Designing a minibinder for an actinomycete Knr4/Smi1-like protein

The surface this binder covers is made mostly of loops and strands, where aromatic side chains and a run of alanines lie beside several acidic groups. It belongs to a Knr4/Smi1-like domain-containing protein from Actinomycetes.

Target sequence: MGGVWAGVRERVLALRAAPNRRAVFGAYFKECGHGFALRPVLTEEQVEAVERRRGVTFPAEYRAFLLEVGAGGAGPDYGLFPVDPGEDAAPSGTDADADADTDADTDADIDTAPPLFRPERTAEWEEHQSAEPQRSAYGDTAGEAARFRADHAAWDARDDELLAALTDGALYVSEQGCAYYTLLALTGPERGTMWHDARAAAEGVIPVELAGSAERVTFAQWYVHWLTIAERRAWEEPARKEAGA

Starting minibinder, 67 residues: GEEEQKRRLIAWLKHKESFISNLSSSRQKKFVERVKKEFPFLSEEYIESLFYEDEDGNYKLNQAKLQ

Modelled complex:
Amino acid sequence: MGGVWAGVRERVLALRAAPNRRAVFGAYFKECGHGFALRPVLTEEQVEAVERRRGVTFPAEYRAFLLEVGAGGAGPDYGLFPVDPGEDAAPSGTDADADADTDADTDADIDTAPPLFRPERTAEWEEHQSAEPQRSAYGDTAGEAARFRADHAAWDARDDELLAALTDGALYVSEQGCAYYTLLALTGPERGTMWHDARAAAEGVIPVELAGSAERVTFAQWYVHWLTIAERRAWEEPARKEAGA
Amino acid sequence: GEEEQKRRLIAWLKHKESFISNLSSSRQKKFVERVKKEFPFLSEEYIESLFYEDEDGNYKLNQAKLQ
């Protein structure tokens, strides 16, 4: 476990000095580049606090990443979302005297076991998509228009339920752009594997694949694959600017 | 500005090319509509010009435009 992350923080940070570093996708875009920066690693106590606060148990490779590499920053696509060890530390105990502002207004956060990640529900959602009521199947009377609106509203409500359920039991770890995200399965038989949230393109939640292989990809495989490619790209000689012409 | 947005879109499409090519043709069309939504300052005509429909109905990236 710790062996897979040995030296990785230093490898990532070293890319800041690489001559072709700006060619690595996601690193130096003006408003969203990670710049090969990494947040500080967490202590064991801090990871435990995050897990407790969020009601999750992180898969081993991701947990070790937080302890040994960093709590967010550089990574595939636009980088990894941060993990803040203390942001929710005091839900009702704000500044010295939050008494009056935090009376009995109870935080109804979840307190149940994490839901099951069920990516096979993508097929169920796809089936629902094909059943969307079409206005052309209804007549032109006011009554028929009302029936269409009611049927479509019911379809919408079910669609929302199915879409929300597609990411149950998964953790958002990275943003790919255009409302695509990378998920880490937290529960079930796929726990520890990487998935695309591709709902924006009507693909649902589908597995990440590397090098044309259909084998499941773990968090460490996903991250190290990116790092290996980023290192090759970053240490190349930069393309010449046309000024040399 | 507009030129920065074009550069970002081109870089992103190149980055996602493998993923896009694996989508069904109907999903590729929805993908293009998503791109228009995410880049509202670029004209739809420009965004559409980055793709073409092949003889089998699949949307492909217009490689000449991605230069």

All structures and outcomes here are computed predictions, and none has been confirmed by experiment. Each variant is made from, and compared with, the best design so far, called the parent. Target residues are marked as such, and all others belong to the binder.

What does W12->S/H15->Y do to the first helix? W12 lies against target F25, G177, C178 and Y180 and hydrogen-bonds to the backbone of target Q176, while H15 touches target F25 and hydrogen-bonds to target D77. Predicted affinity decreases sharply, and the variant cannot be placed reliably. Serine probably cannot replace the broad indole ring, though the tyrosine may share the blame.

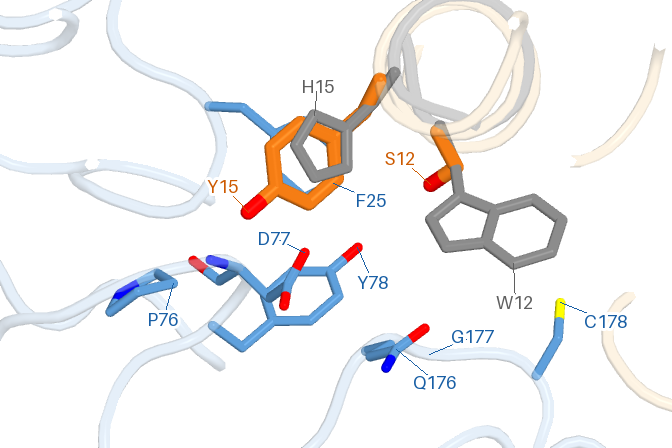
W12->S/H15->Y laid onto the parent's pose, with old side chains gray, new ones orange, and target residues, including F25, D77 and Q176, blue. Only one of the repeated predictions is pictured each time, with dashes for its possible hydrogen bonds; the text counts only contacts that most of the models share.

How does E4->M/F31->Y fare? E4, in the first helix, has no steady partner, and F31, in the second, rests on target Y180. The pair is strongly disfavored by the calculation, and its binding mode is uncertain. The added hydroxyl may be hard to bury, but its effect cannot be separated from the methionine's.

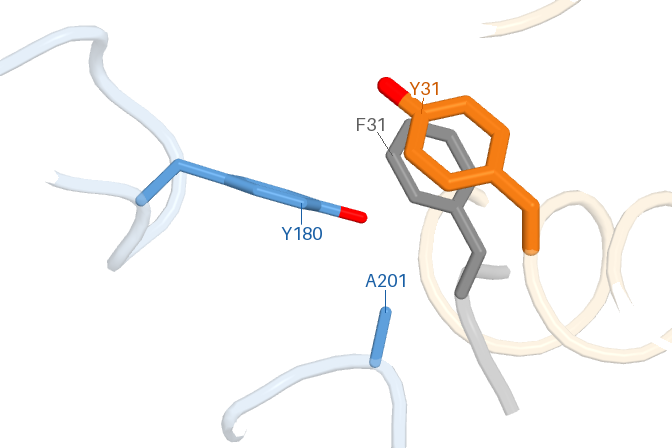
F31->Y beside target Y180 and A201.

What follows from R27->Y/E38->M in the second helix? R27 forms salt bridges with target E126 and E203, and E38 leans on target C178. The variant is inferior by the score and has no dependable pose. A plausible cost is the loss of a positive charge between two acidic residues.

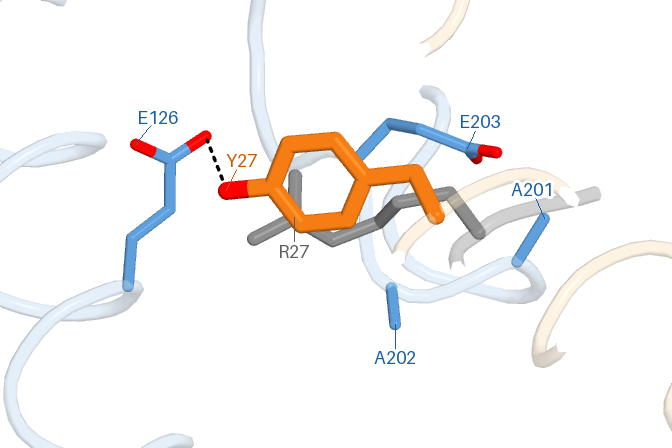
R27->Y near target E126 and E203.

What if E38->D shortens the side chain touching target C178 while keeping its charge? The predicted effect is about neutral, and the parent stays. Aspartate still reaches target C178, which suggests that either length serves.

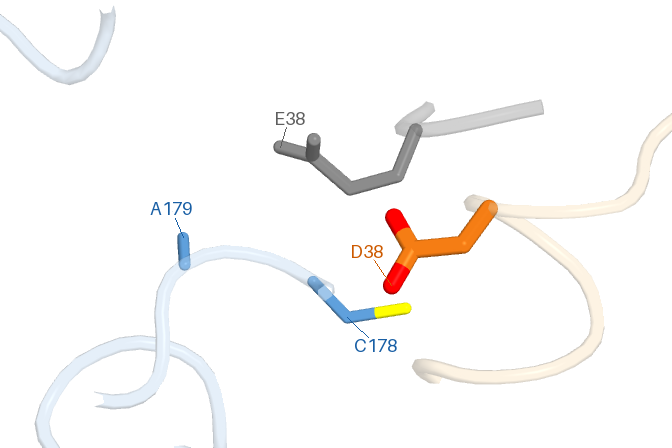
E38->D beside target C178 and A179.

How does the interface respond to K16->I/R34->M? K16, in the first helix, hydrogen-bonds to target Q176, and R34, in the second, touches target A200. Predicted affinity decreases, with no clear arrangement on the target. Isoleucine cannot make lysine's hydrogen bond, which may contribute.

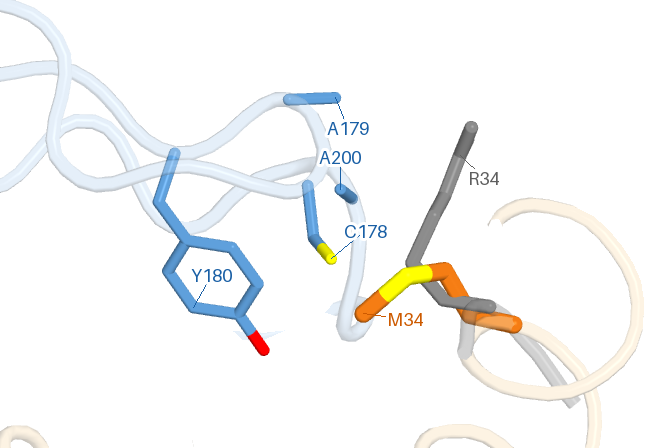
R34->M near target C178, A179 and A200.

What comes of H15->Q/E38->A? These replace the histidine that meets target F25 and D77 and the glutamate on target C178. The predicted effect is strongly negative, and the model settles on no trustworthy pose. Losing the ring and trimming the glutamate may loosen both helices at once.

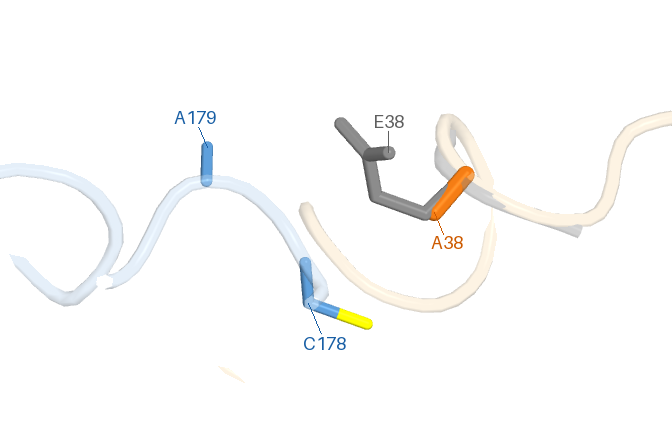
E38->A laid onto the parent's pose, with target C178 and A179.

And H15->R/R34->L, which replaces the same histidine and the arginine on target A200? This variant is far inferior by the score, and its contacts cannot be read with confidence. Every replacement of H15 has accompanied a large drop, hinting that its compact, polar ring suits target F25 and D77, although none was made alone.

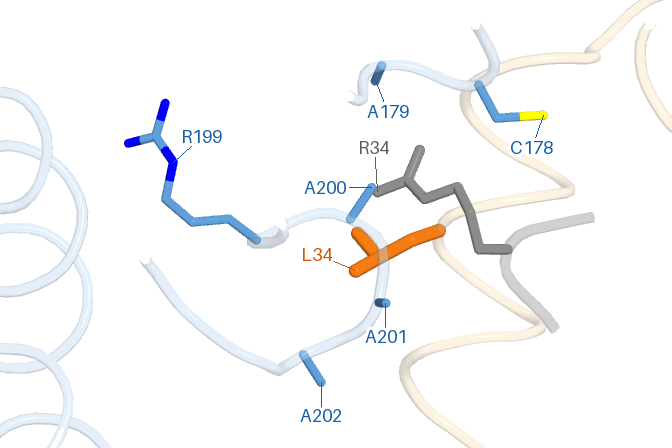
R34->L near target A179, A200 and A201.

What happens with F19->L/I20->V in the first helix? F19 sits against target Y180, while I20 has no lasting contact. Predicted affinity increases greatly, and this variant becomes the parent. L19 meets target Y180 and H196, and V20 grazes target Y180. Elsewhere, K16 gains a salt bridge with target D77 and packing against target Q176, and E38 reaches target G177. The smaller side chains may let the helix seat more closely, though neither can be credited separately.

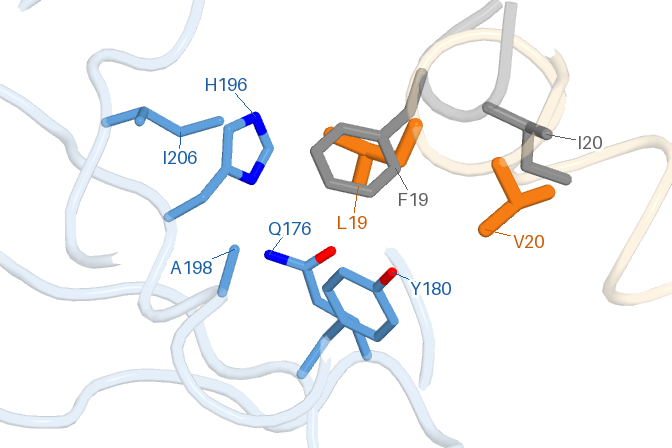
F19->L/I20->V with target Q176, Y180 and H196.

How does R34->M do by itself? In the new parent, R34 hydrogen-bonds to the backbone of target C178 and A200 and lies across target A179, A200 and A201. The substitution is favored by the calculation and is carried forward. M34 gives up the hydrogen bonds but still covers target A179 and A200, whose methyl groups plausibly suit a flexible, uncharged chain. This points to K16->I as the liability in the earlier pair, although the parent has since changed.

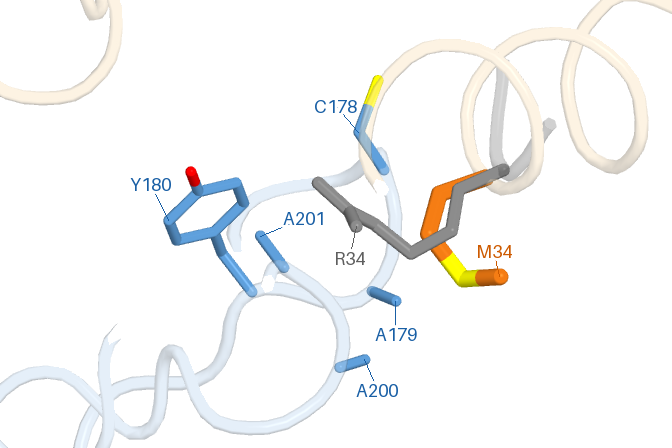
R34->M against target A179, A200 and A201.

What is the effect of K16->S, given that the lysine now pairs with target D77 and both touches and hydrogen-bonds to target Q176? Predicted affinity decreases. S16 makes no consistent contact, and a new contact between F31 and target C178 does not compensate. This single substitution suggests that lysine's reach, its charge or both matter.

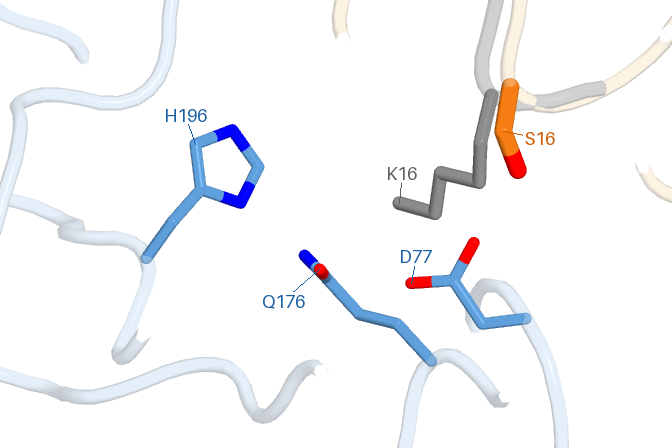
K16->S near target D77, Q176 and H196.

Where does W12->V/M34->N lead? W12 spans target F25, G177, C178 and Y180 and bonds to the backbone of target Q176, while M34 covers target A179 and A200. The variant is disfavored by the calculation. V12 touches only target F25 and Y78, and N34 meets target A179 and hydrogen-bonds to the backbone of target A200. New contacts appear along the first helix, but K16 loses its salt bridge, so the helix may shift without the large ring.

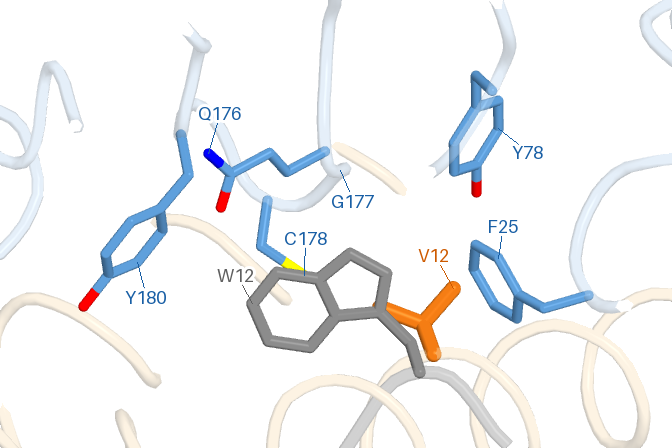
W12->V among target F25, Y78, C178 and Y180.

What about A11->E/M34->N? A11, in the first helix, only brushes target F25, and M34 again starts on target A179 and A200. Predicted affinity is essentially unchanged, so the parent is retained. E11 lies against target F25 and F29, while N34 keeps both alanine contacts and adds a hydrogen bond to the backbone of target A200. Both substitutions may be tolerated, or their effects may cancel.

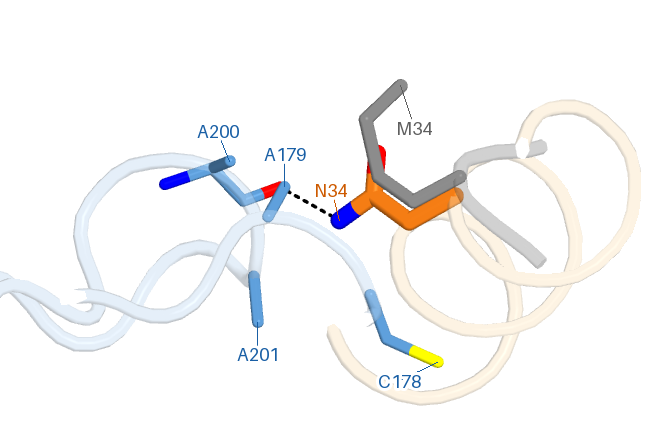
M34->N beside target A179 and A200.

How does R8->G/K16->M compare with the parent? R8, in the first helix, rests on target F29, and K16 engages target D77 and Q176. The variant is far inferior by the score. G8 loses touch with the target, and M16 lies against target Q176 and Y180 without lysine's polar bonds. E38 also loses a hydrogen bond to the backbone of target C178. The missing charge probably hurts, and glycine may destabilize the helix too.

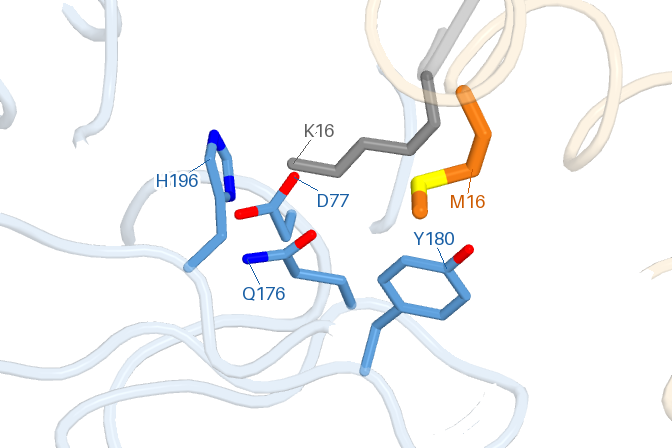
K16->M with target D77, Q176 and Y180.

What results from L19->E/R27->T? L19 contacts target Y180 and H196. R27 forms a salt bridge with target E126, hydrogen-bonds to the backbone of target A202 and lies along target A202 and E203. The predicted effect is strongly negative. E19 hydrogen-bonds to target H196, T27 reaches only target A201, and K16 loses its salt bridge. Lost packing and a more negative binder facing an acidic surface are both likely costs.

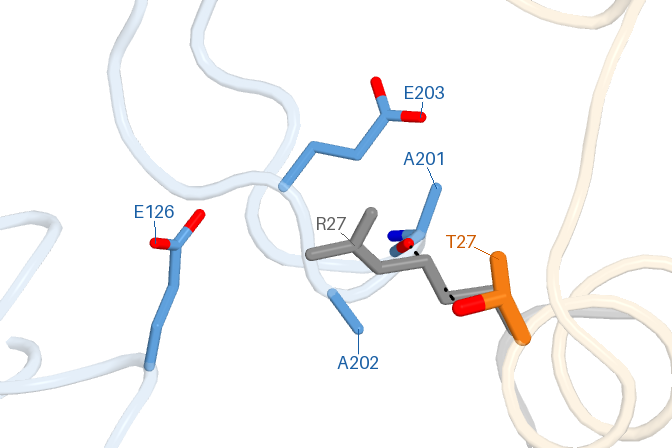
R27->T near target E126, A201, A202 and E203.

What does K16->L/L19->W bring? It replaces the lysine at target D77 and Q176 and the leucine at target Y180 and H196. Predicted affinity decreases steeply, leaving no reliable picture of the complex. Leucine cannot form the salt bridge, and tryptophan may crowd position 19.

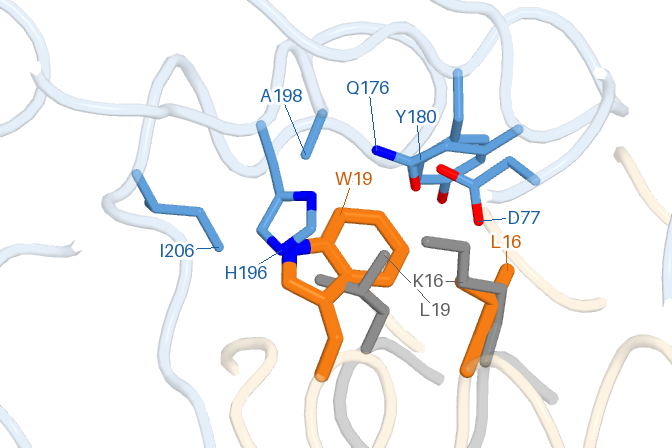
K16->L/L19->W with target D77, Q176, Y180 and H196.

How does F31->L/M34->N turn out? F31 rests on target Y180, and M34 on target A179 and A200. The variant is superior by the score and becomes the parent. L31 keeps the contact with target Y180, and N34 touches target A200 and hydrogen-bonds to its backbone. R27 now also meets target A201, and F39, in a loop, reaches target C178. Since M34->N brought no gain in its other pairings, the smaller leucine may help the helix settle, but no variant isolates it.

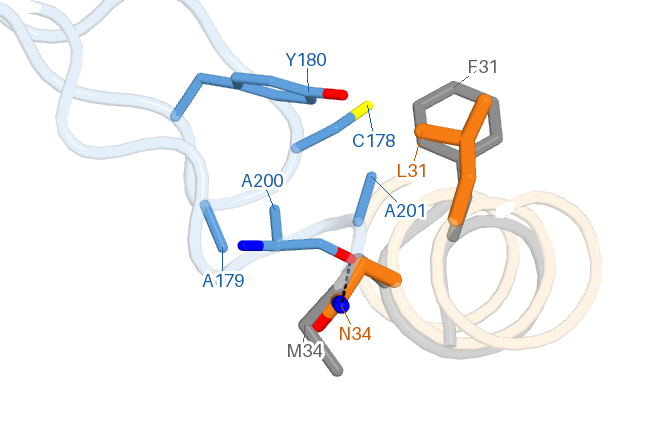
F31->L/M34->N with target C178, Y180 and A200.

That variant is the best overall. It carries F19->L/I20->V/F31->L/R34->N relative to the start and is far superior to it by the score, with a confidently predicted interface.

Final sequence: GEEEQKRRLIAWLKHKESLVSNLSSSRQKKLVENVKKEFPFLSEEYIESLFYEDEDGNYKLNQAKLQ

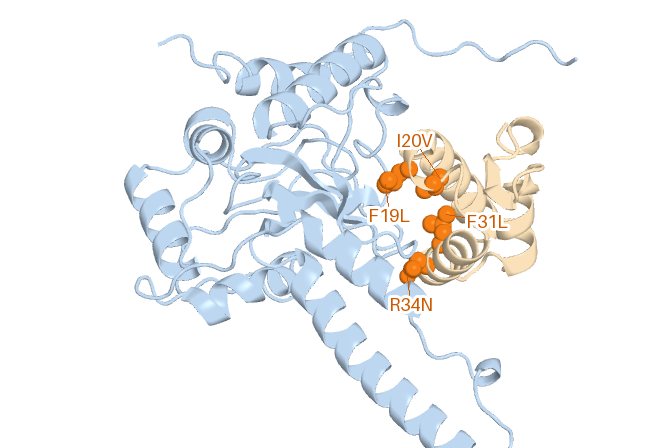
The whole final complex, with the target pale blue, the binder pale orange and side chains that differ from the start as orange spheres.

On the first helix, the predictions favor a large ring at W12 spanning target F25 and Y180, histidine at position 15 by target F25 and D77, and a long, positive K16 reaching target D77 and Q176. Around target Y180, they favor moderately sized aliphatic side chains: L19, V20 and L31. On the second helix, they favor arginine at position 27 facing target E126 and E203, and an uncharged methionine or asparagine at position 34 beside target A200. Position 38 accepted either acidic residue in the starting design.

Most of these preferences rest on paired substitutions, with direct evidence only at positions 16, 34 and 38. Within that limit, the predictions favor designs that avoid shrinking W12, replacing H15, removing the charge from K16 or R27, or placing an acid at position 19 or a bulkier ring at position 19 or 31.